Student: The target is a bacterial MORN repeat variant: MTESTEPYRHHHKDGSLWVVGQLRAGQADGYWEWFRKDGTQLRSGHFSKGVQVGEWTTYDKAGKVYKVTTIKKAAVPSGNPLTGAGLPR
The starting minibinder is: NRELRRILRERRRASRRIERELRKIAASGSISRKFRRLAVMFKMMQSFFNDFYANPNNSKQDIEDLGEILQMFKDFFSDIMDLKKEIAANQ

Predicted starting complex, target first:
């Protein structure tokens, strides 16, 4: 059975879109978009297996690219991503 | 920048509150689909904020956007409290 992909959306209190993307095997995956309360796009980029990867683009309120951040693989040892916190899977 | 420092401090405080409440829900054994999706959202918010913070320009735009993200953490705490009430009502 192939791993299923499901859409994910979360809305601001006023009902407008806040975050749009998808999950694969319960983890953030693929292209994700983040919006301000006024409806303009704040950021976009990619997740892979729950981790931000590649280039993440930030937009100003006029919709122009404001800055681009490239995610480097600065590994936190995989054994303790939530030291002491213990969030369930 | 004094305003930036305030936003960072308040975000850290709000984040610790959210994490503490999620941990309590998990410890109670109430691992629902809604809980899992909120936990994913929280991890994404933390990652997003940390990445945004790593290279602040201290511009007016950056500070306004960081303030909006701080408000998102505060609003998200309300979503966690709603889930808590839901769980309590079912016990």
């Amino acid at each position: 059975m192939t791993e299923s992909t499901e859409p994910y959306r979360h809305h601001h209190k006023d009902g407008s879109l806040w975050v749009v993307g998808q999950l694969r095997a319960g983890q953030a995956d693929g292209y994700w978009e983040w919006f301000r309360k006024d409806g303009t796009q704040l950021r976009s980029g990619h997740f892979s297996k729950g981790v931000q990867v590649g280039e993440w683009t930030t937009y100003d309120k006029a919709g122009k690219v404001y800055k681009v951040t490239t995610i480097k693989k600065a590994a936190v040892p995989s054994g303790n991503p939530l030291t002491g916190a213990g969030l369930p899977r | 920048n004094r305003e930036l420092r305030r936003i960072l401090r308040e975000r850290r405080r709000a984040s610790r509150r959210i994490e503490r409440e999620l941990r309590k829900i998990a410890a109670s054994g109430s691992i629902s689909r809604k809980f899992r999706r909120l936990a994913v959202m929280f991890k994404m918010m933390q990652s997003f904020f940390n990445d945004f913070y790593a290279n602040p320009n201290n511009s007016k735009q950056d500070i306004e956007d960081l303030g909006e993200i701080l408000q998102m953490f505060k609003d998200f705490f309300s979503d966690i409290m709603d889930l808590k009430k839901e769980i309590a009502a079912n016990q």
How does it sit?

Tutor: Helices 2 and 3 lie across the target's strands. Their methionines and Phe48 cover aromatic side chains, while salt bridges reach the target's Glu6, Lys13, Arg36, Arg43 and Lys67. All structures and binding effects here are computed, not measured.

Student: Do Arg23→Lys, Phe48→Glu and Gln61→Lys reduce affinity?

Tutor: No, predicted affinity stays near that of the parent, meaning the best design so far. On helix 2, Glu48 trades the target's Leu42 for a salt bridge to its Arg43 and a hydrogen bond to its Gln52, perhaps an even exchange.

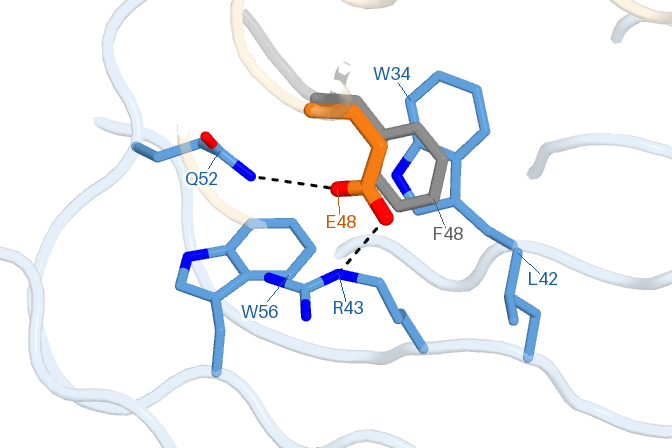
Phe48→Glu beside target Leu42, Arg43 and Gln52, with the old side chain gray, the new orange and the target blue. Only one of the repeated predictions is pictured each time, with dashes for its possible hydrogen bonds; the discussion ignores those that don't recur across predictions.

Student: How does the Arg36→Glu, Lys43→Phe, Asp62→Leu variant compare?

Tutor: It is predicted to bind much like the parent. Phe43 on helix 2 settles against target Pro81 and Leu82, possibly offsetting helix 3's loss of Asp62's bonds to target Tyr66 and Lys67.

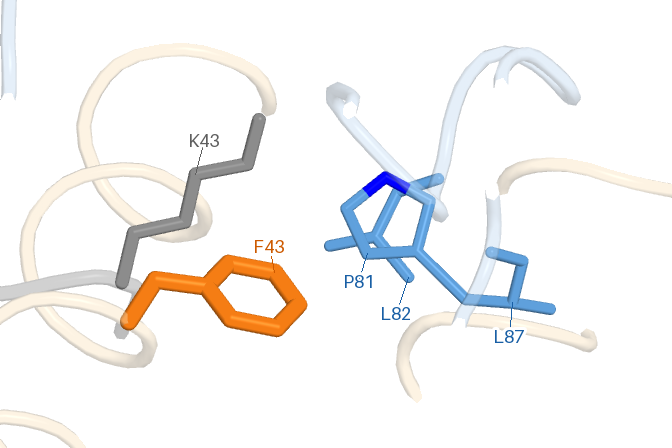
Lys43→Phe beside target Pro81 and Leu82.

Student: Do Arg37→Lys, Asn55→Lys and Asn57→Asp improve, impair or maintain binding?

Tutor: They are expected to maintain it. Lys37 on helix 2 still touches target Tyr8 but loses arginine's bonds to target Glu6 and Pro7. New bonds from helix 3 to target Lys13 may compensate.

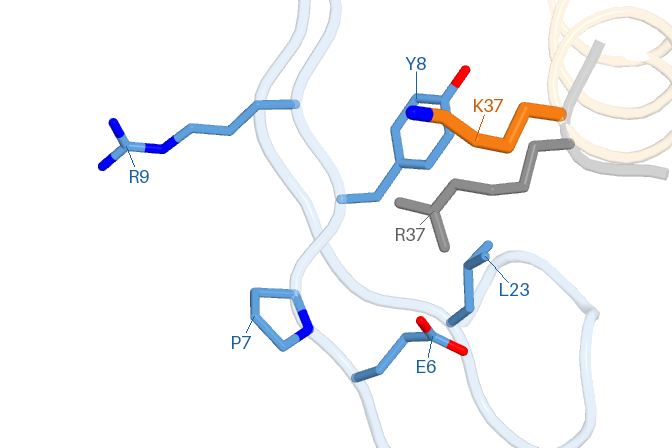
Arg37→Lys beside target Glu6, Pro7 and Tyr8.

Student: True or false: Phe48→Asp, Asp51→Glu and Pro56→Met change binding very little.

Tutor: False; predicted binding improves greatly, and this becomes the parent. Both helix 2 acids pair with the target's positive Arg43, while Asp48 hydrogen-bonds to target Gln52 and the longer Glu51 to target Thr69. Met56, in the loop, only grazes the target. No single edit can take the credit.

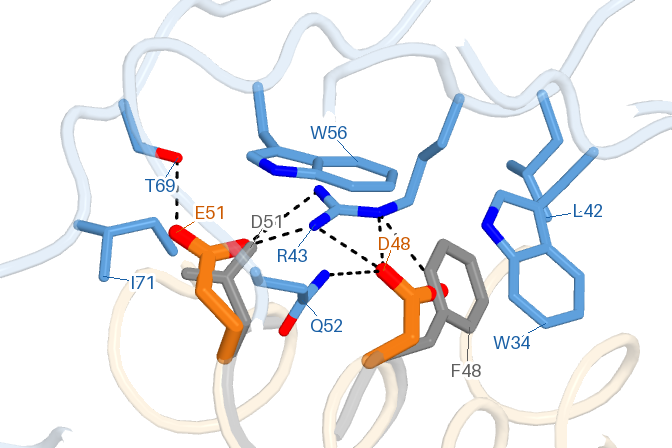
Phe48→Asp and Asp51→Glu beside target Arg43, Gln52 and Thr69.

Student: Do Ala39→Tyr, Asp48→Tyr and Met72→Lys bring stronger binding?

Tutor: No, modelled binding weakens sharply. Tyr48 forfeits the bonds to target Arg43 and Gln52, and Lys72 on helix 3 brings a charge beside target Trp18, where methionine lay. Either could be costly; Tyr39 makes no lasting contact.

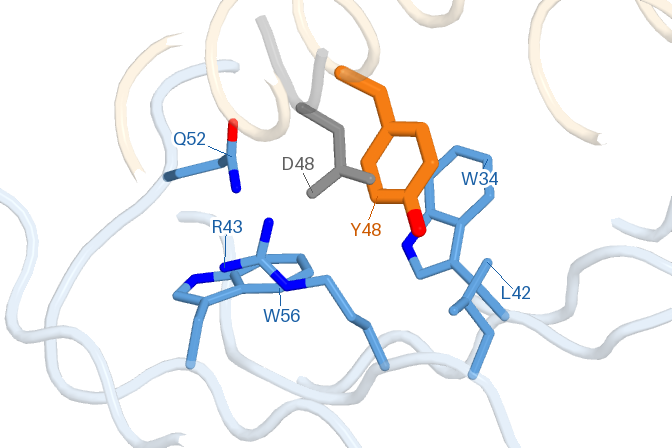
Asp48→Tyr beside target Trp34, Arg43 and Gln52.

Student: Is the Asp48→Ile, Asp75→Glu variant a poorer binder?

Tutor: No, it is a better one in the predictions, and becomes the parent. Ile48 exchanges the salt bridge for hydrophobic packing against target Trp34, Phe47 and Trp56. On helix 3, Glu75 gives up target Lys37 but reaches the target's Trp18 and Lys13 backbone. Both edits may contribute.

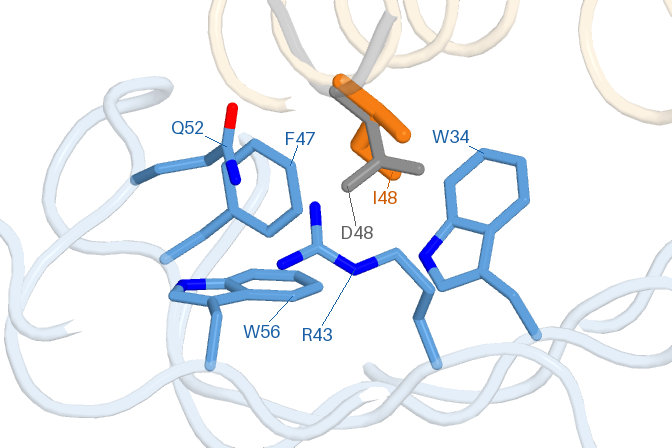
Asp48→Ile beside target Trp34, Phe47 and Trp56.

Student: Do Arg37→Leu and Glu51→Asp reduce affinity?

Tutor: Yes, predicted affinity falls. Leu37 cannot make arginine's bonds to target Glu6 and Pro7. Asp51 keeps its bridge to target Arg43 but, perhaps being too short, loses the hydrogen bond to target Gln52.

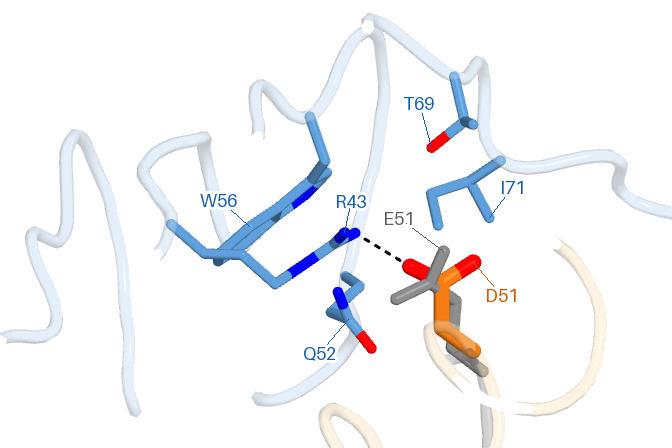
Glu51→Asp beside target Arg43 and Gln52.

Student: Describe how the Arg16→Trp, Asp79→Tyr variant binds.

Tutor: About as the parent does, by prediction. Tyr79 on helix 3 rests against target His10, which may make up for losing the hydrogen bond there and the bridge to target Lys13. Position 16, on helix 1, stays out of the interface.

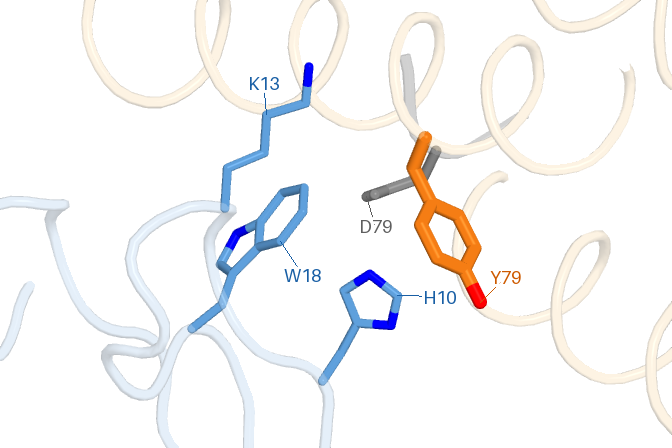
Asp79→Tyr beside target His10 and Lys13.

Student: Estimate the effect of Leu38→Gln, Met41→Phe and Glu68→Asp.

Tutor: They are expected to impair binding. Phe41 on helix 2 shifts from target Trp18 to Trp34, and the binder's Arg37 loses its backbone bond to target Tyr8. A rigid ring may fit less well, though the other edits, at lightly touching positions, could matter too.

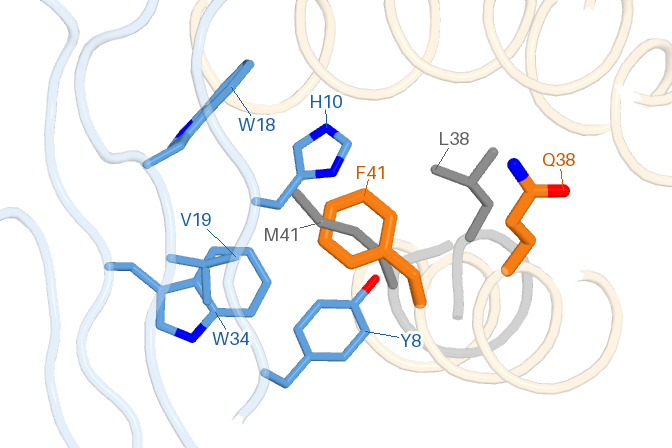
Met41→Phe and Leu38→Gln beside target Tyr8, Trp18 and Trp34.

Student: True or false: Ile48→Asp, Phe76→Ala and Asp79→Trp change binding very little.

Tutor: False; computed binding deteriorates. Asp48 regains the bridge to target Arg43 but leaves the aromatic cluster. Ala76 drops helix 3's light touch on target His10 and Trp18, and Trp79 replaces polar bonds with packing on that histidine.

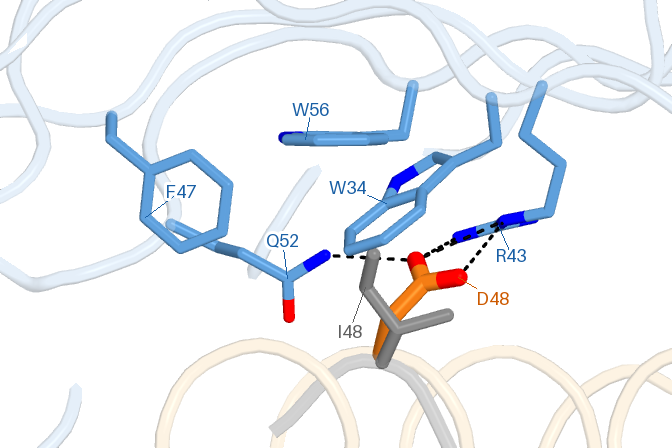
Ile48→Asp beside target Trp34, Arg43 and Phe47.

Student: Do Arg37→Phe and Glu51→Gln bring stronger binding?

Tutor: No, predicted binding weakens. Phe37 lies against target Tyr8 and Leu23 but cannot pair with its Glu6, and neutral Gln51 only hydrogen-bonds to its Arg43. Losing these salt bridges together is a plausible cause.

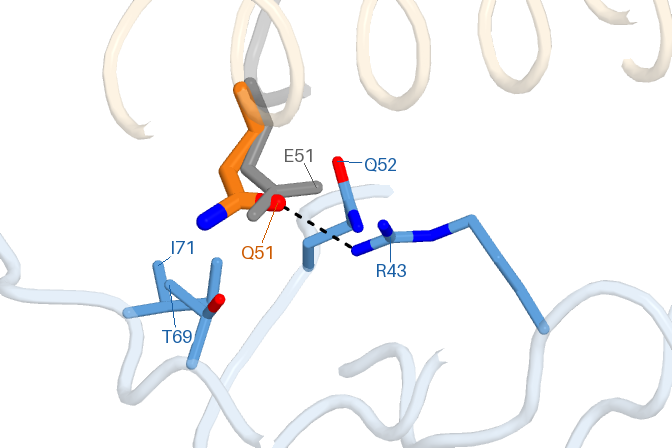
Glu51→Gln beside target Arg43 and Gln52.

Student: Is the Met41→Gln, Asp65→Ile, Phe76→Leu variant a poorer binder?

Tutor: No, it is modelled as better, and becomes the parent. Gln41's amide adds a hydrogen bond to target Tyr8. On helix 3, Ile65 swaps a bridge to target Arg36 for packing against target Thr58 and Tyr66, while Leu76 settles onto target Trp18. Their contributions cannot be separated.

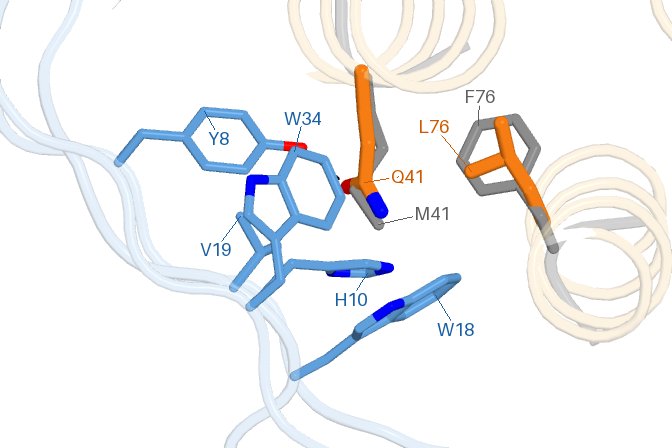
Met41→Gln and Phe76→Leu beside target Tyr8, Trp18 and Trp34.

Student: Do Arg33→His and Asn55→Thr reduce affinity?

Tutor: No, predicted affinity is about unchanged. Both helix 2 positions keep their partners: His33 holds target Glu6 by a hydrogen bond instead of a salt bridge, and Thr55 still touches target Thr69.

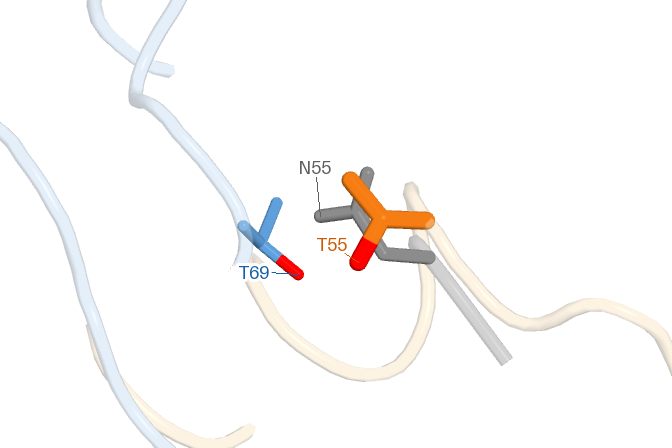
Asn55→Thr beside target Thr69.

Student: How does the Leu8→Ala, Arg33→Lys, Ile48→Ser variant compare?

Tutor: It is predicted to bind more weakly than the parent. Small, polar Ser48 hydrogen-bonds to target Arg43 but loses the aromatic packing. That seems the likeliest cause, since Lys33 keeps its salt bridge and Leu8, on helix 1, only brushes the target.

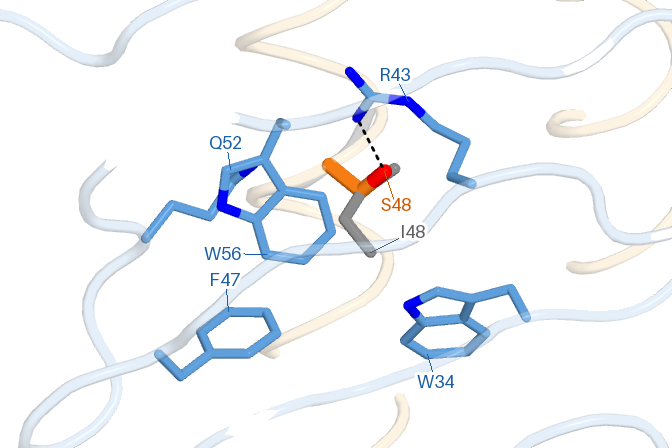
Ile48→Ser beside target Trp34, Arg43 and Phe47.

Student: Estimate the effect of Leu8→Arg, Gln41→Met and Ile48→Glu.

Tutor: They are expected to maintain binding. Glu48 seems long enough to keep isoleucine's aromatic contacts while bridging to target Arg43. Met41 trades the hydrogen bond to target Tyr8 for broader packing, and the parent stays.

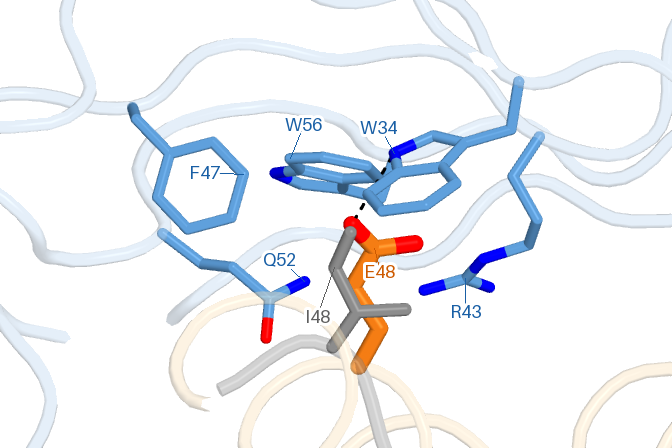
Ile48→Glu beside target Trp34, Arg43, Phe47 and Trp56.

Student: True or false: Glu51→His, Phe52→Lys and Met56→Asn change binding very little.

Tutor: False; modelled binding deteriorates. His51 loses the bonds to target Arg43 and Gln52, and neighboring Lys52 abandons phenylalanine's packing against target Thr58 and Lys67. Both losses may count.

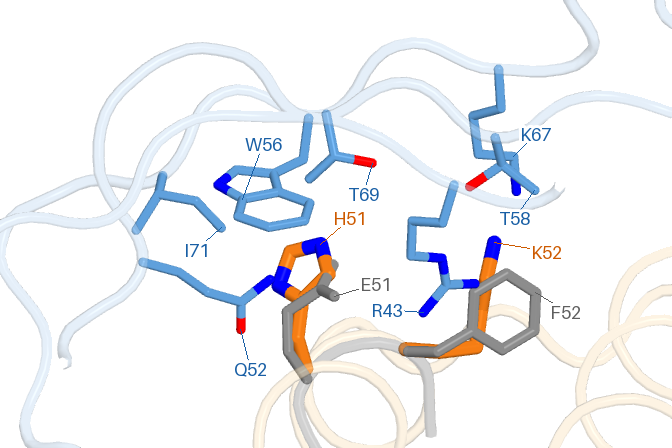
Glu51→His and Phe52→Lys beside target Arg43, Gln52, Thr58 and Lys67.

Student: Which design ranks best overall?

Tutor: The one carrying Met41→Gln, Phe48→Ile, Asp51→Glu, Pro56→Met, Asp65→Ile, Asp75→Glu and Phe76→Leu. It has a confidently modelled interface and is predicted to bind far better than the start: NRELRRILRERRRASRRIERELRKIAASGSISRKFRRLAVQFKMMQSIFNEFYANMNNSKQDIEILGEILQMFKELFSDIMDLKKEIAANQ

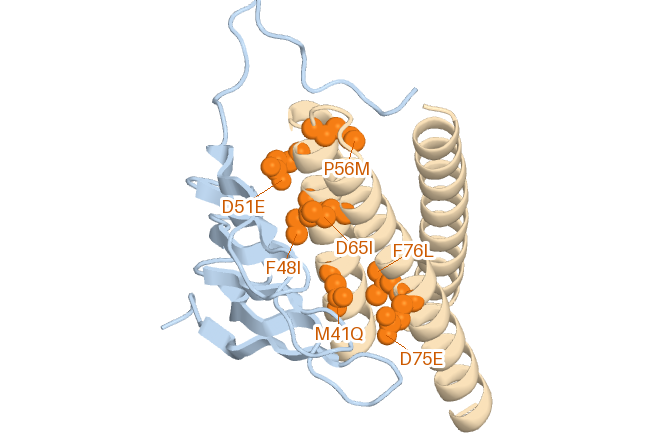
The final complex, with the target pale blue, the binder pale orange and side chains that differ from the start as orange spheres.

Student: What does this target want from a binder?

Tutor: The edits come in groups, so these preferences are inferred. On helix 2, the predictions favor isoleucine at 48 against the target's aromatic cluster, with glutamate a workable alternative, and glutamate at 51 to engage target Arg43 and Gln52. They also favor Arg37 near target Glu6, though lysine is tolerated, flexible glutamine or methionine at 41, and Phe52. On helix 3, they favor nonpolar side chains at 65, 72 and 76, and glutamate at 75. Binder positions 33, 55 and 79 allow some variation.

They weigh against swapping Ile48 for short, polar serine or aspartate, removing the charge at 51, or placing hydrophobic residues at 37. Phe41, Tyr48, Lys52 and Lys72 appear only in variants predicted to bind more weakly, so they too seem best avoided.